Mutations in a nanobody designed against Streptomyces EspC

The target was the excreted virulence factor EspC (Type VII ESX diderm) from Streptomyces.

Target sequence: MSTEPEHGGELIPRPQRTPDALRVALARIAPHRLAEMEQQKNEAFALAAEHDTLGPLHGWMNLWAREVEVEWRYDLSARRRAALDTLHHTSDRADPAFRAAMDELHAVEDEATRAVSG

Starting nanobody, numbered sequentially rather than by an antibody scheme: QLQLVESGGGLVQAGGSLRLSCTASGRTYGMGWFRQGPGKEREFVALISRSGGIMYYADSVKGRFTISRDNAKNTLYLQMNSLKSEDTAVYYCAASAFPNTLYEDNFFSWGKGTRVTVSS

The two are predicted to dock like this:
Amino acid sequence: MSTEPEHGGELIPRPQRTPDALRVALARIAPHRLAEMEQQKNEAFALAAEHDTLGPLHGWMNLWAREVEVEWRYDLSARRRAALDTLHHTSDRADPAFRAAMDELHAVEDEATRAVSG
Amino acid sequence: QLQLVESGGGLVQAGGSLRLSCTASGRTYGMGWFRQGPGKEREFVALISRSGGIMYYADSVKGRFTISRDNAKNTLYLQMNSLKSEDTAVYYCAASAFPNTLYEDNFFSWGKGTRVTVSS
């Protein structure tokens, strides 16, 4: 038996890559971010209508698929939280700790991207 | 369709400066610069939110490049100082519906690029 990844929402499956599935998953695993998700969707719709293209909506889906994956995987969300704490408490951007925290954020996002790109 | 047109590229000596511009055909939110050097994959350079309150830079350009924008003119800028041969690349302007994204798949519109060549 393979060991399942540690995560806060391990008891729910990874959501399908659709707006409704992403919203349902986020509501269960990180409900405090629903307003952010909805606001950004409204902005993406406004740009899509303004420029007569679905591109902004595809961008929204790509962004939030990655964000939901990070929240769904506790190991990723914990790593991101720690990196953000470091950035918050490190005022000097030349500090090696600042660079290491930025690298960790990128690594977390890269892992989430790979998981949802399939 | 939103169109992005870069300008300001060219040939410059190492240590020199260039300013790139990108004019958008309409309103945008987040905007950024990416670049692709010879034989390399395209990489993130800099990002600015619509308000200009959030800015990010790749480590390789921090302290040398400055991103800015003029929303009244729908124009994005990249001031490039202390240029190095490693900065030689085609520079691409890109637009996003979001204020802070580093990944190409979050950008919905791209310019055709402007070539910057830094000679020694």

All structures and changes in binding described here were computed, and none was measured.

The first variant carried L102R. Binder Leu102 had no contacts that could be assigned, because the starting design could not be placed reliably on the target. Predicted binding was far stronger with the mutation, and the variant became the incumbent, the design on which further changes were made. Arg102 formed salt bridges with target Glu109 and Asp110, lay against target His106 and hydrogen-bonded to its backbone. A long, positively charged side chain probably suited this acidic stretch of helix in a way that a hydrocarbon could not.

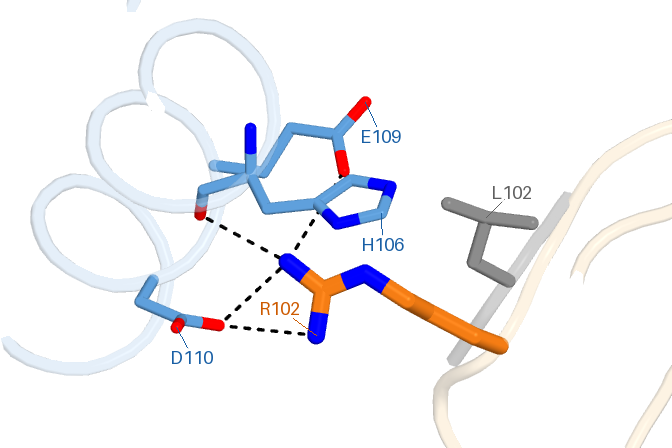
L102R beside target His106, Glu109 and Asp110, with the old side chain in gray, the new one in orange and target residues in blue. Only one of the repeated predictions is pictured each time, with dashes for its possible hydrogen bonds; the discussion ignores those that don't recur across predictions.

Y29H replaced a binder tyrosine that rested against target Glu43 and Leu47. This variant outperformed the incumbent in silico and was carried forward. His29 kept the contact with Leu47 and formed a hydrogen bond to Glu43. The smaller ring may have fitted more comfortably against the helix, although this comparison could not separate the effect of size from that of the new bond.

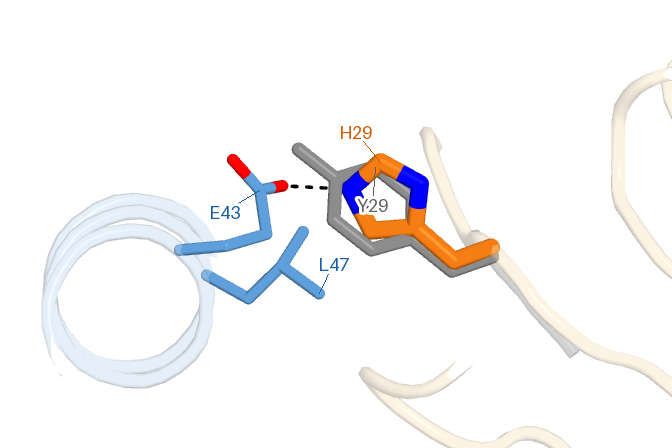
Y29H with target Glu43 and Leu47.

N106R altered binder Asn106, which touched target Leu63 and hydrogen-bonded to target Arg66 and the backbone of target Gly59. The variant was predicted to bind far more weakly and was set aside. The new arginine contacted target Asn62 and Leu63 but brought its positive charge close to Arg66, which lost its contact with binder Tyr103 and its salt bridge with binder Asp105. Repulsion between the arginines seems to have unsettled the neighboring interactions as well.

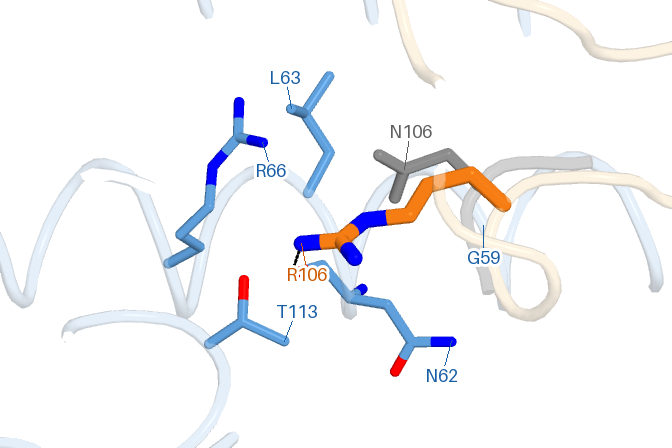
N106R among target Gly59, Asn62, Leu63, Arg66 and Thr113.

In R102M, methionine took the place of the binder arginine that engaged target His106, Glu109 and Asp110. Predicted binding was much weaker, so the arginine stayed. Met102 made no persistent contact with the target. Methionine is long and flexible but uncharged, which suggested that reach alone was of little use opposite these carboxylates.

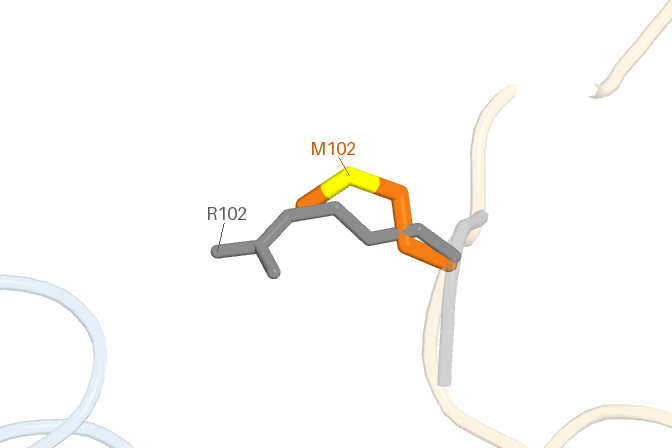
R102M, with the previous binder superimposed on the variant's pose.

The next variant combined A97W and Y103A. Binder Ala97 had touched target Ala44, while binder Tyr103 had lain against target Arg66, Glu109 and Thr113 and hydrogen-bonded to the side chain and backbone of target Asp110. The pair underperformed the incumbent by a wide margin in silico. No reliable binding geometry emerged, so no new contacts could be assigned. Tryptophan may have crowded a close approach, or alanine may have stripped away useful contact surface, but the mutations could not be judged separately.

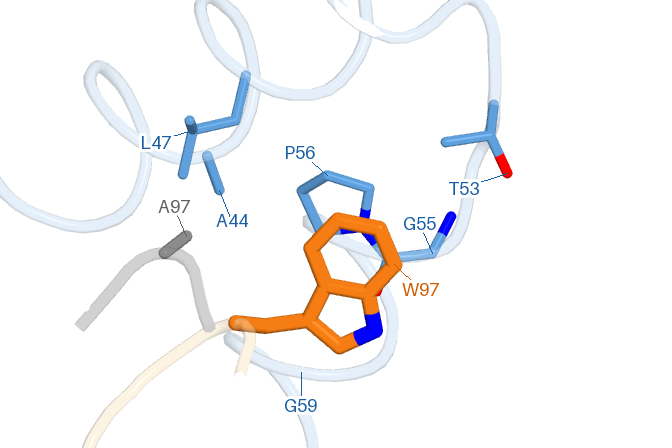
A97W with target Ala44, Leu47, Thr53, Gly55, Pro56 and Gly59.

N106Y put an aromatic ring where binder Asn106 met target Gly59, Leu63 and Arg66. It was predicted to bind much more weakly than the incumbent. Tyr106 lay against target Asn62, Leu63 and Arg66 and still hydrogen-bonded to Arg66, but the bond to the Gly59 backbone was gone. Binder Phe98 also lost contact with target Ala44, and binder Tyr103 with target Thr113. The bulky ring probably found room only by displacing other parts of the loop.

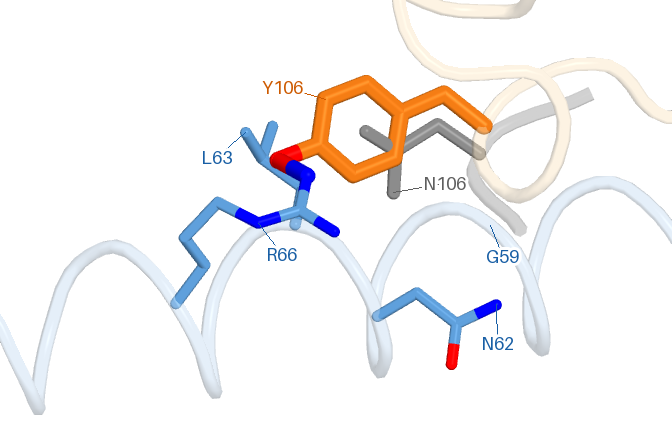
N106Y beside target Gly59, Asn62, Leu63 and Arg66.

R102L returned the starting leucine to the binder, in place of the arginine held by target His106, Glu109 and Asp110. In silico, this variant fell far short of the incumbent. Leucine still touched His106 but made neither the salt bridges nor the backbone hydrogen bond, and the contacts of binder Phe98 with target Ala44 and binder Tyr103 with target Thr113 also disappeared. Nonpolar contact with the histidine was apparently a poor substitute for the polar interactions.

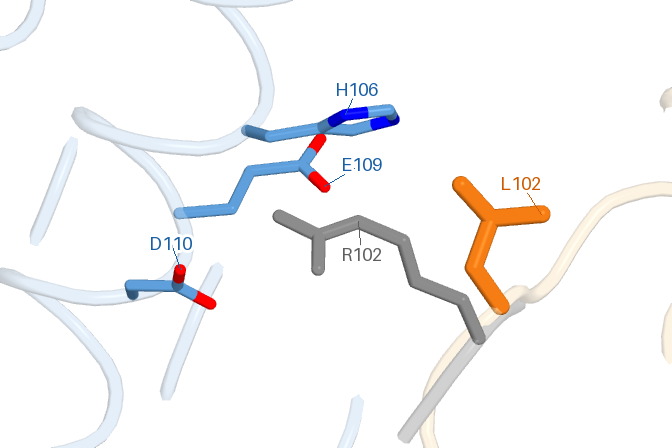
R102L with target His106, Glu109 and Asp110.

N106D exchanged the amide of binder Asn106, which contacted target Gly59, Leu63 and Arg66, for a carboxylate of similar size. Predicted binding was essentially unchanged, and the incumbent was retained. Asp106 formed a salt bridge with Arg66 but gave up the other contacts of the asparagine. Binder Asp105 lost its own bridge to Arg66 and its packing against target Asn62, binder Phe98 parted from target Ala44, and binder Ala97 gained contact with target Pro56. One salt bridge seems largely to have been traded for another.

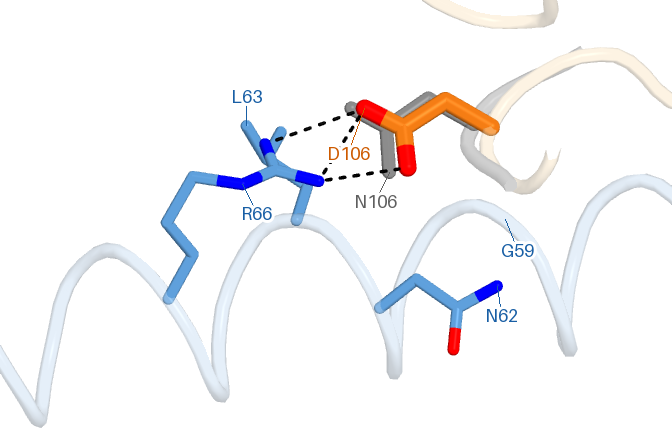
N106D with target Gly59, Asn62, Leu63 and Arg66.

Y103Q removed the binder ring that spanned target Arg66, Glu109 and Thr113 and hydrogen-bonded to target Asp110. The variant underperformed in silico and was not kept. Gln103 still touched Arg66 and bonded to the Asp110 side chain, but no longer reached Glu109, Thr113 or the Asp110 backbone. Elsewhere, binder Tyr56 met target His106, binder Lys62 came near the like charge of target Arg99, and binder Phe98 lost target Ala44. Glutamine probably reproduced some of the tyrosine's polar chemistry without supplying its broad surface.

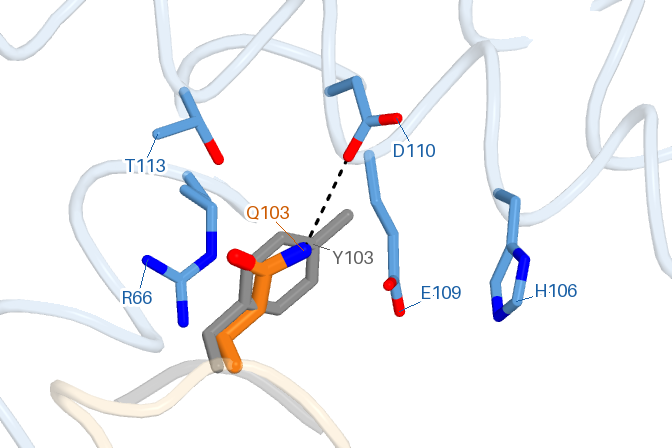
Y103Q among target Arg66, His106, Glu109, Asp110 and Thr113.

F98W and R102L were then made together. Binder Phe98 had nestled among target Gln40, Ala44, Gly59, Trp60 and Leu63, and binder Arg102 had engaged target His106, Glu109 and Asp110. Predicted binding was far weaker, and the position of the nanobody on the target became uncertain. Since R102L had already been very costly alone, the result did not reveal whether the site around Phe98 could accommodate tryptophan.

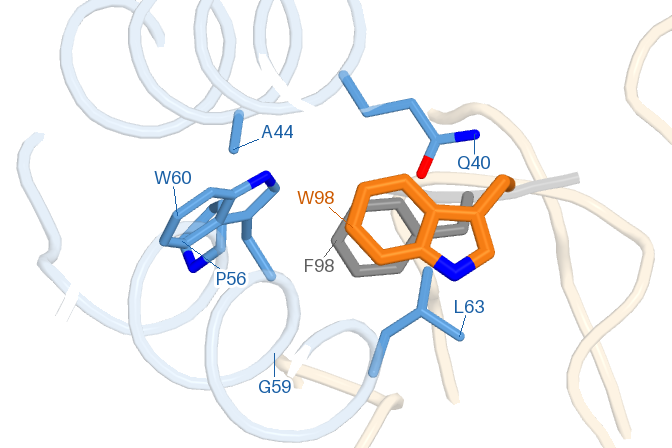
F98W with target Gln40, Ala44, Pro56, Gly59, Trp60 and Leu63.

R102S substituted a small polar residue for the binder arginine that reached target His106, Glu109 and Asp110. The variant was predicted to bind far more weakly. Ser102 held no lasting contact with the target, presumably because it was too short and carried no charge. Together with methionine and leucine, serine pointed to a need for both length and positive charge at this position.

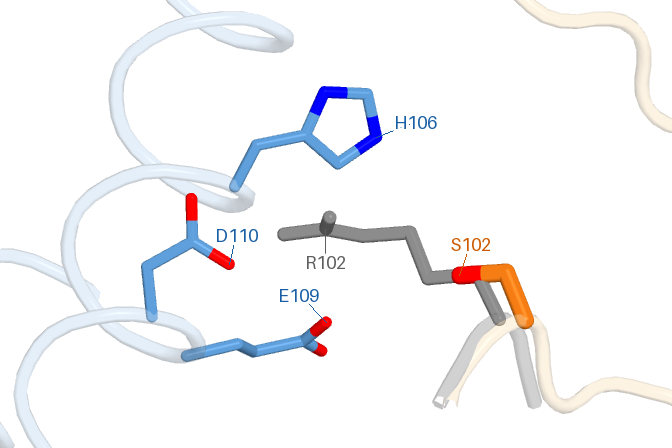
R102S with target His106, Glu109 and Asp110.

H29M changed the binder histidine that hydrogen-bonded to target Glu43 and touched target Leu47. The variant performed about as well as the incumbent in silico, and His29 was kept. Met29 rested against Glu43 without the hydrogen bond or the Leu47 contact. That bond therefore appeared dispensable, and the earlier gain may have owed more to removing the bulkier tyrosine than to any special property of histidine.

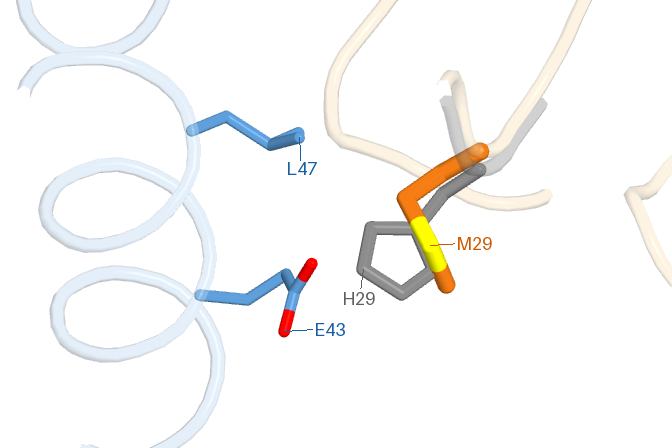
H29M beside target Glu43 and Leu47.

D105G and N106E changed adjacent binder residues. Asp105 had formed a salt bridge with target Arg66 and touched target Asn62, to which its backbone also hydrogen-bonded, while Asn106 had contacted target Gly59, Leu63 and Arg66. The variant was predicted to bind more tightly and became the incumbent, with both mutations carried forward. Gly105 preserved the backbone bond to Asn62, and Glu106 took over the salt bridge to Arg66 while lying along Asn62 and Leu63. Glutamate may have combined charge pairing with packing, and glycine may have eased the loop's geometry, but this variant could not apportion the credit.

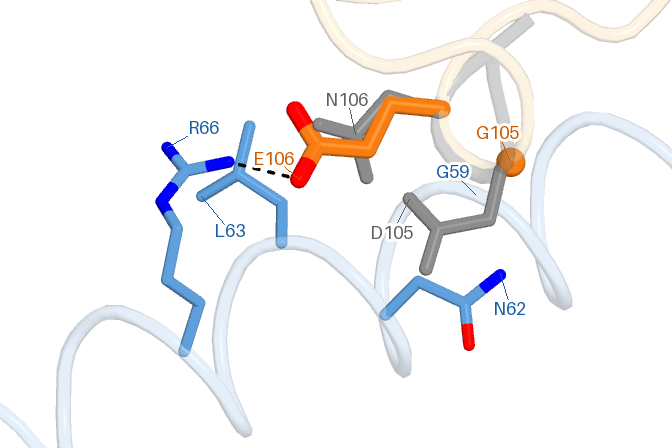
N106E and D105G with target Gly59, Asn62, Leu63 and Arg66.

R102L with Y103R in effect moved the binder's arginine one place along the loop. Arg102 had engaged target His106, Glu109 and Asp110, and Tyr103 had contacted target Arg66, Glu109, Asp110 and Thr113. The combination greatly underperformed the new incumbent in silico. Leu102 only grazed His106, while Arg103 formed salt bridges with Glu109 and Asp110 but sat near the positive charge of Arg66. Pairing with the same acids was apparently insufficient when it came with a likely repulsion and the loss of both original side chains.

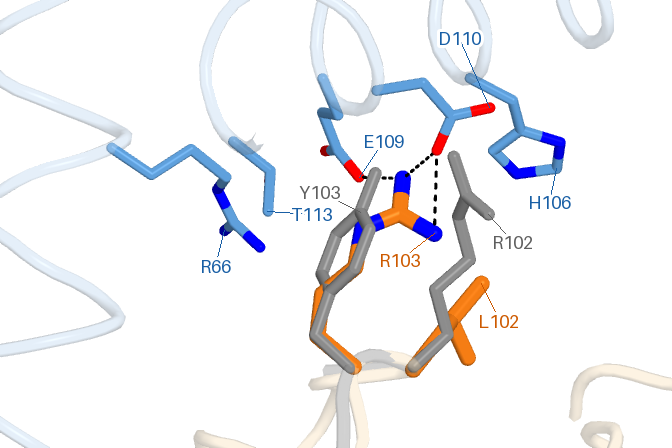
Y103R and R102L among target Arg66, His106, Glu109, Asp110 and Thr113.

G26S added a side chain to binder Gly26, which had only glancing contact with target His51. Predicted binding was weaker, and the glycine remained. Ser26 merely brushed target Glu50 and His51, but binder Gln1 lost its backbone-to-backbone hydrogen bond with His51, and binder Arg27 lost its contact with target Leu47 and its salt bridge with Glu50. Glycine tolerates backbone shapes that other residues disfavor, so it may have served mainly to position its neighbors.

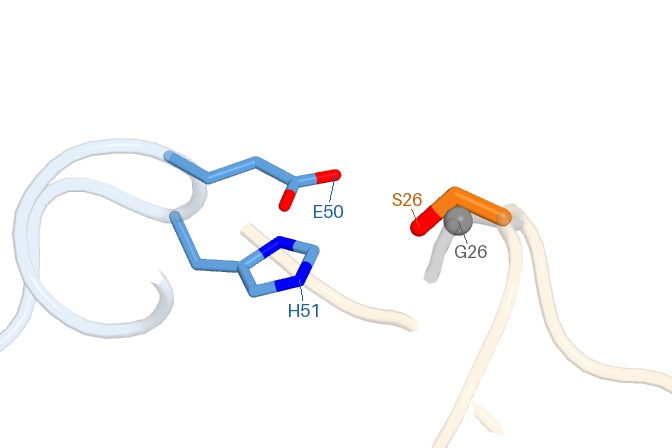
G26S beside target Glu50 and His51.

F108A truncated the binder phenylalanine that lay over target His51, Gly55 and Pro56. The variant was predicted to bind much more weakly, and no dependable arrangement of the complex was obtained. Glycine and proline can offer a shallow surface that a flat ring covers well, and alanine was probably too small to provide that support.

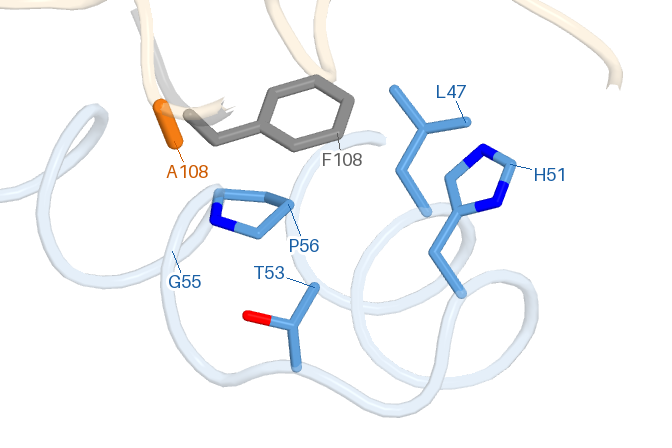
F108A, with the variant superimposed on the earlier design's pose, beside target Leu47, His51, Thr53, Gly55 and Pro56.

E106D shortened the binder glutamate that touched target Asn62 and Leu63 and paired with target Arg66. This variant underperformed in silico, leaving Glu106 in place. Asp106 retained the salt bridge and the Leu63 contact but not the contact with Asn62. Binder His29 lost its hydrogen bond to target Glu43 and binder Phe98 its contact with target Ala44, while binder Ala97 gained target Pro56. Since the charge was the same, the extra methylene of glutamate probably allowed a better fit, at least beside Gly105.

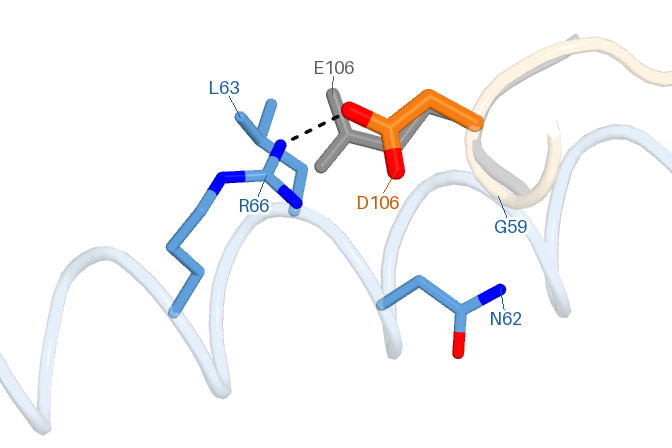
E106D with target Gly59, Asn62, Leu63 and Arg66.

Y103R, made alone, replaced the binder tyrosine that contacted target Arg66, Glu109, Asp110 and Thr113. Predicted binding was weaker than for the incumbent. Arg103 formed a salt bridge with Asp110, but binder Arg102 lost its own bridge to that residue, and the packing of the ring was gone. The adjacent arginines seem to have competed for the same carboxylate. The loss was smaller than when R102L accompanied this mutation, again suggesting the importance of Arg102.

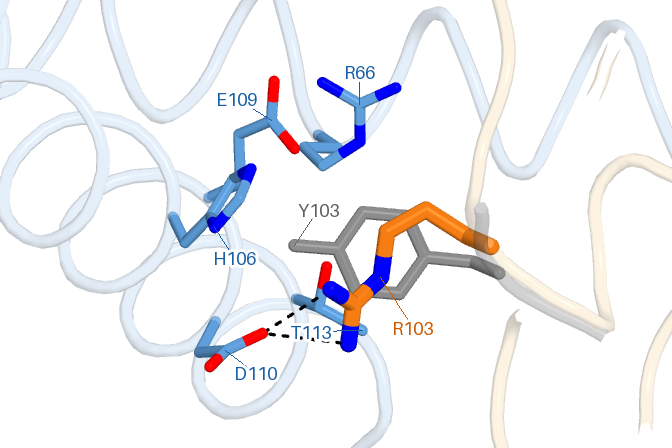
Y103R among target Arg66, His106, Glu109, Asp110 and Thr113.

The best design overall carried L102R, Y29H, D105G and N106E. It was predicted to bind far more tightly than the starting nanobody, and its interface was modelled with confidence.

Final sequence: QLQLVESGGGLVQAGGSLRLSCTASGRTHGMGWFRQGPGKEREFVALISRSGGIMYYADSVKGRFTISRDNAKNTLYLQMNSLKSEDTAVYYCAASAFPNTRYEGEFFSWGKGTRVTVSS

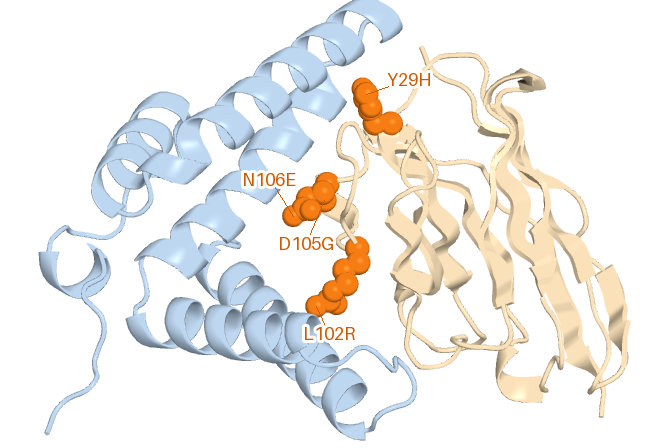
The whole final complex, with the target in pale blue, the binder in pale orange and the side chains that differ from the start as orange spheres.

The predictions favored a binder that matched the target's neighboring but opposite charges. Binder position 102 called for arginine, reaching target Glu109, Asp110 and the backbone of His106. Binder position 106 did best as glutamate, beside Gly105, pairing with target Arg66 while resting on Asn62 and Leu63. Between these charged sites, the neutral, hydrogen-bonding ring of binder Tyr103 was preferred to glutamine or arginine. Aromatic contact also came from binder Phe108, over target His51, Gly55 and Pro56, and from binder Phe98, near target Trp60 and Leu63, although Phe98 was never changed alone. Binder position 29 accepted histidine or methionine, and glycine was favored over serine at position 26, where it appeared to help binder Arg27 meet target Glu50.

The predictions disfavored uncharged replacements for binder Arg102, a positive or bulky aromatic residue at binder position 106, and removal of the rings of Tyr103 or Phe108. They also gave little reward to a new salt bridge in itself when it displaced an existing one, so each added contact had to be weighed against what the surrounding residues lost.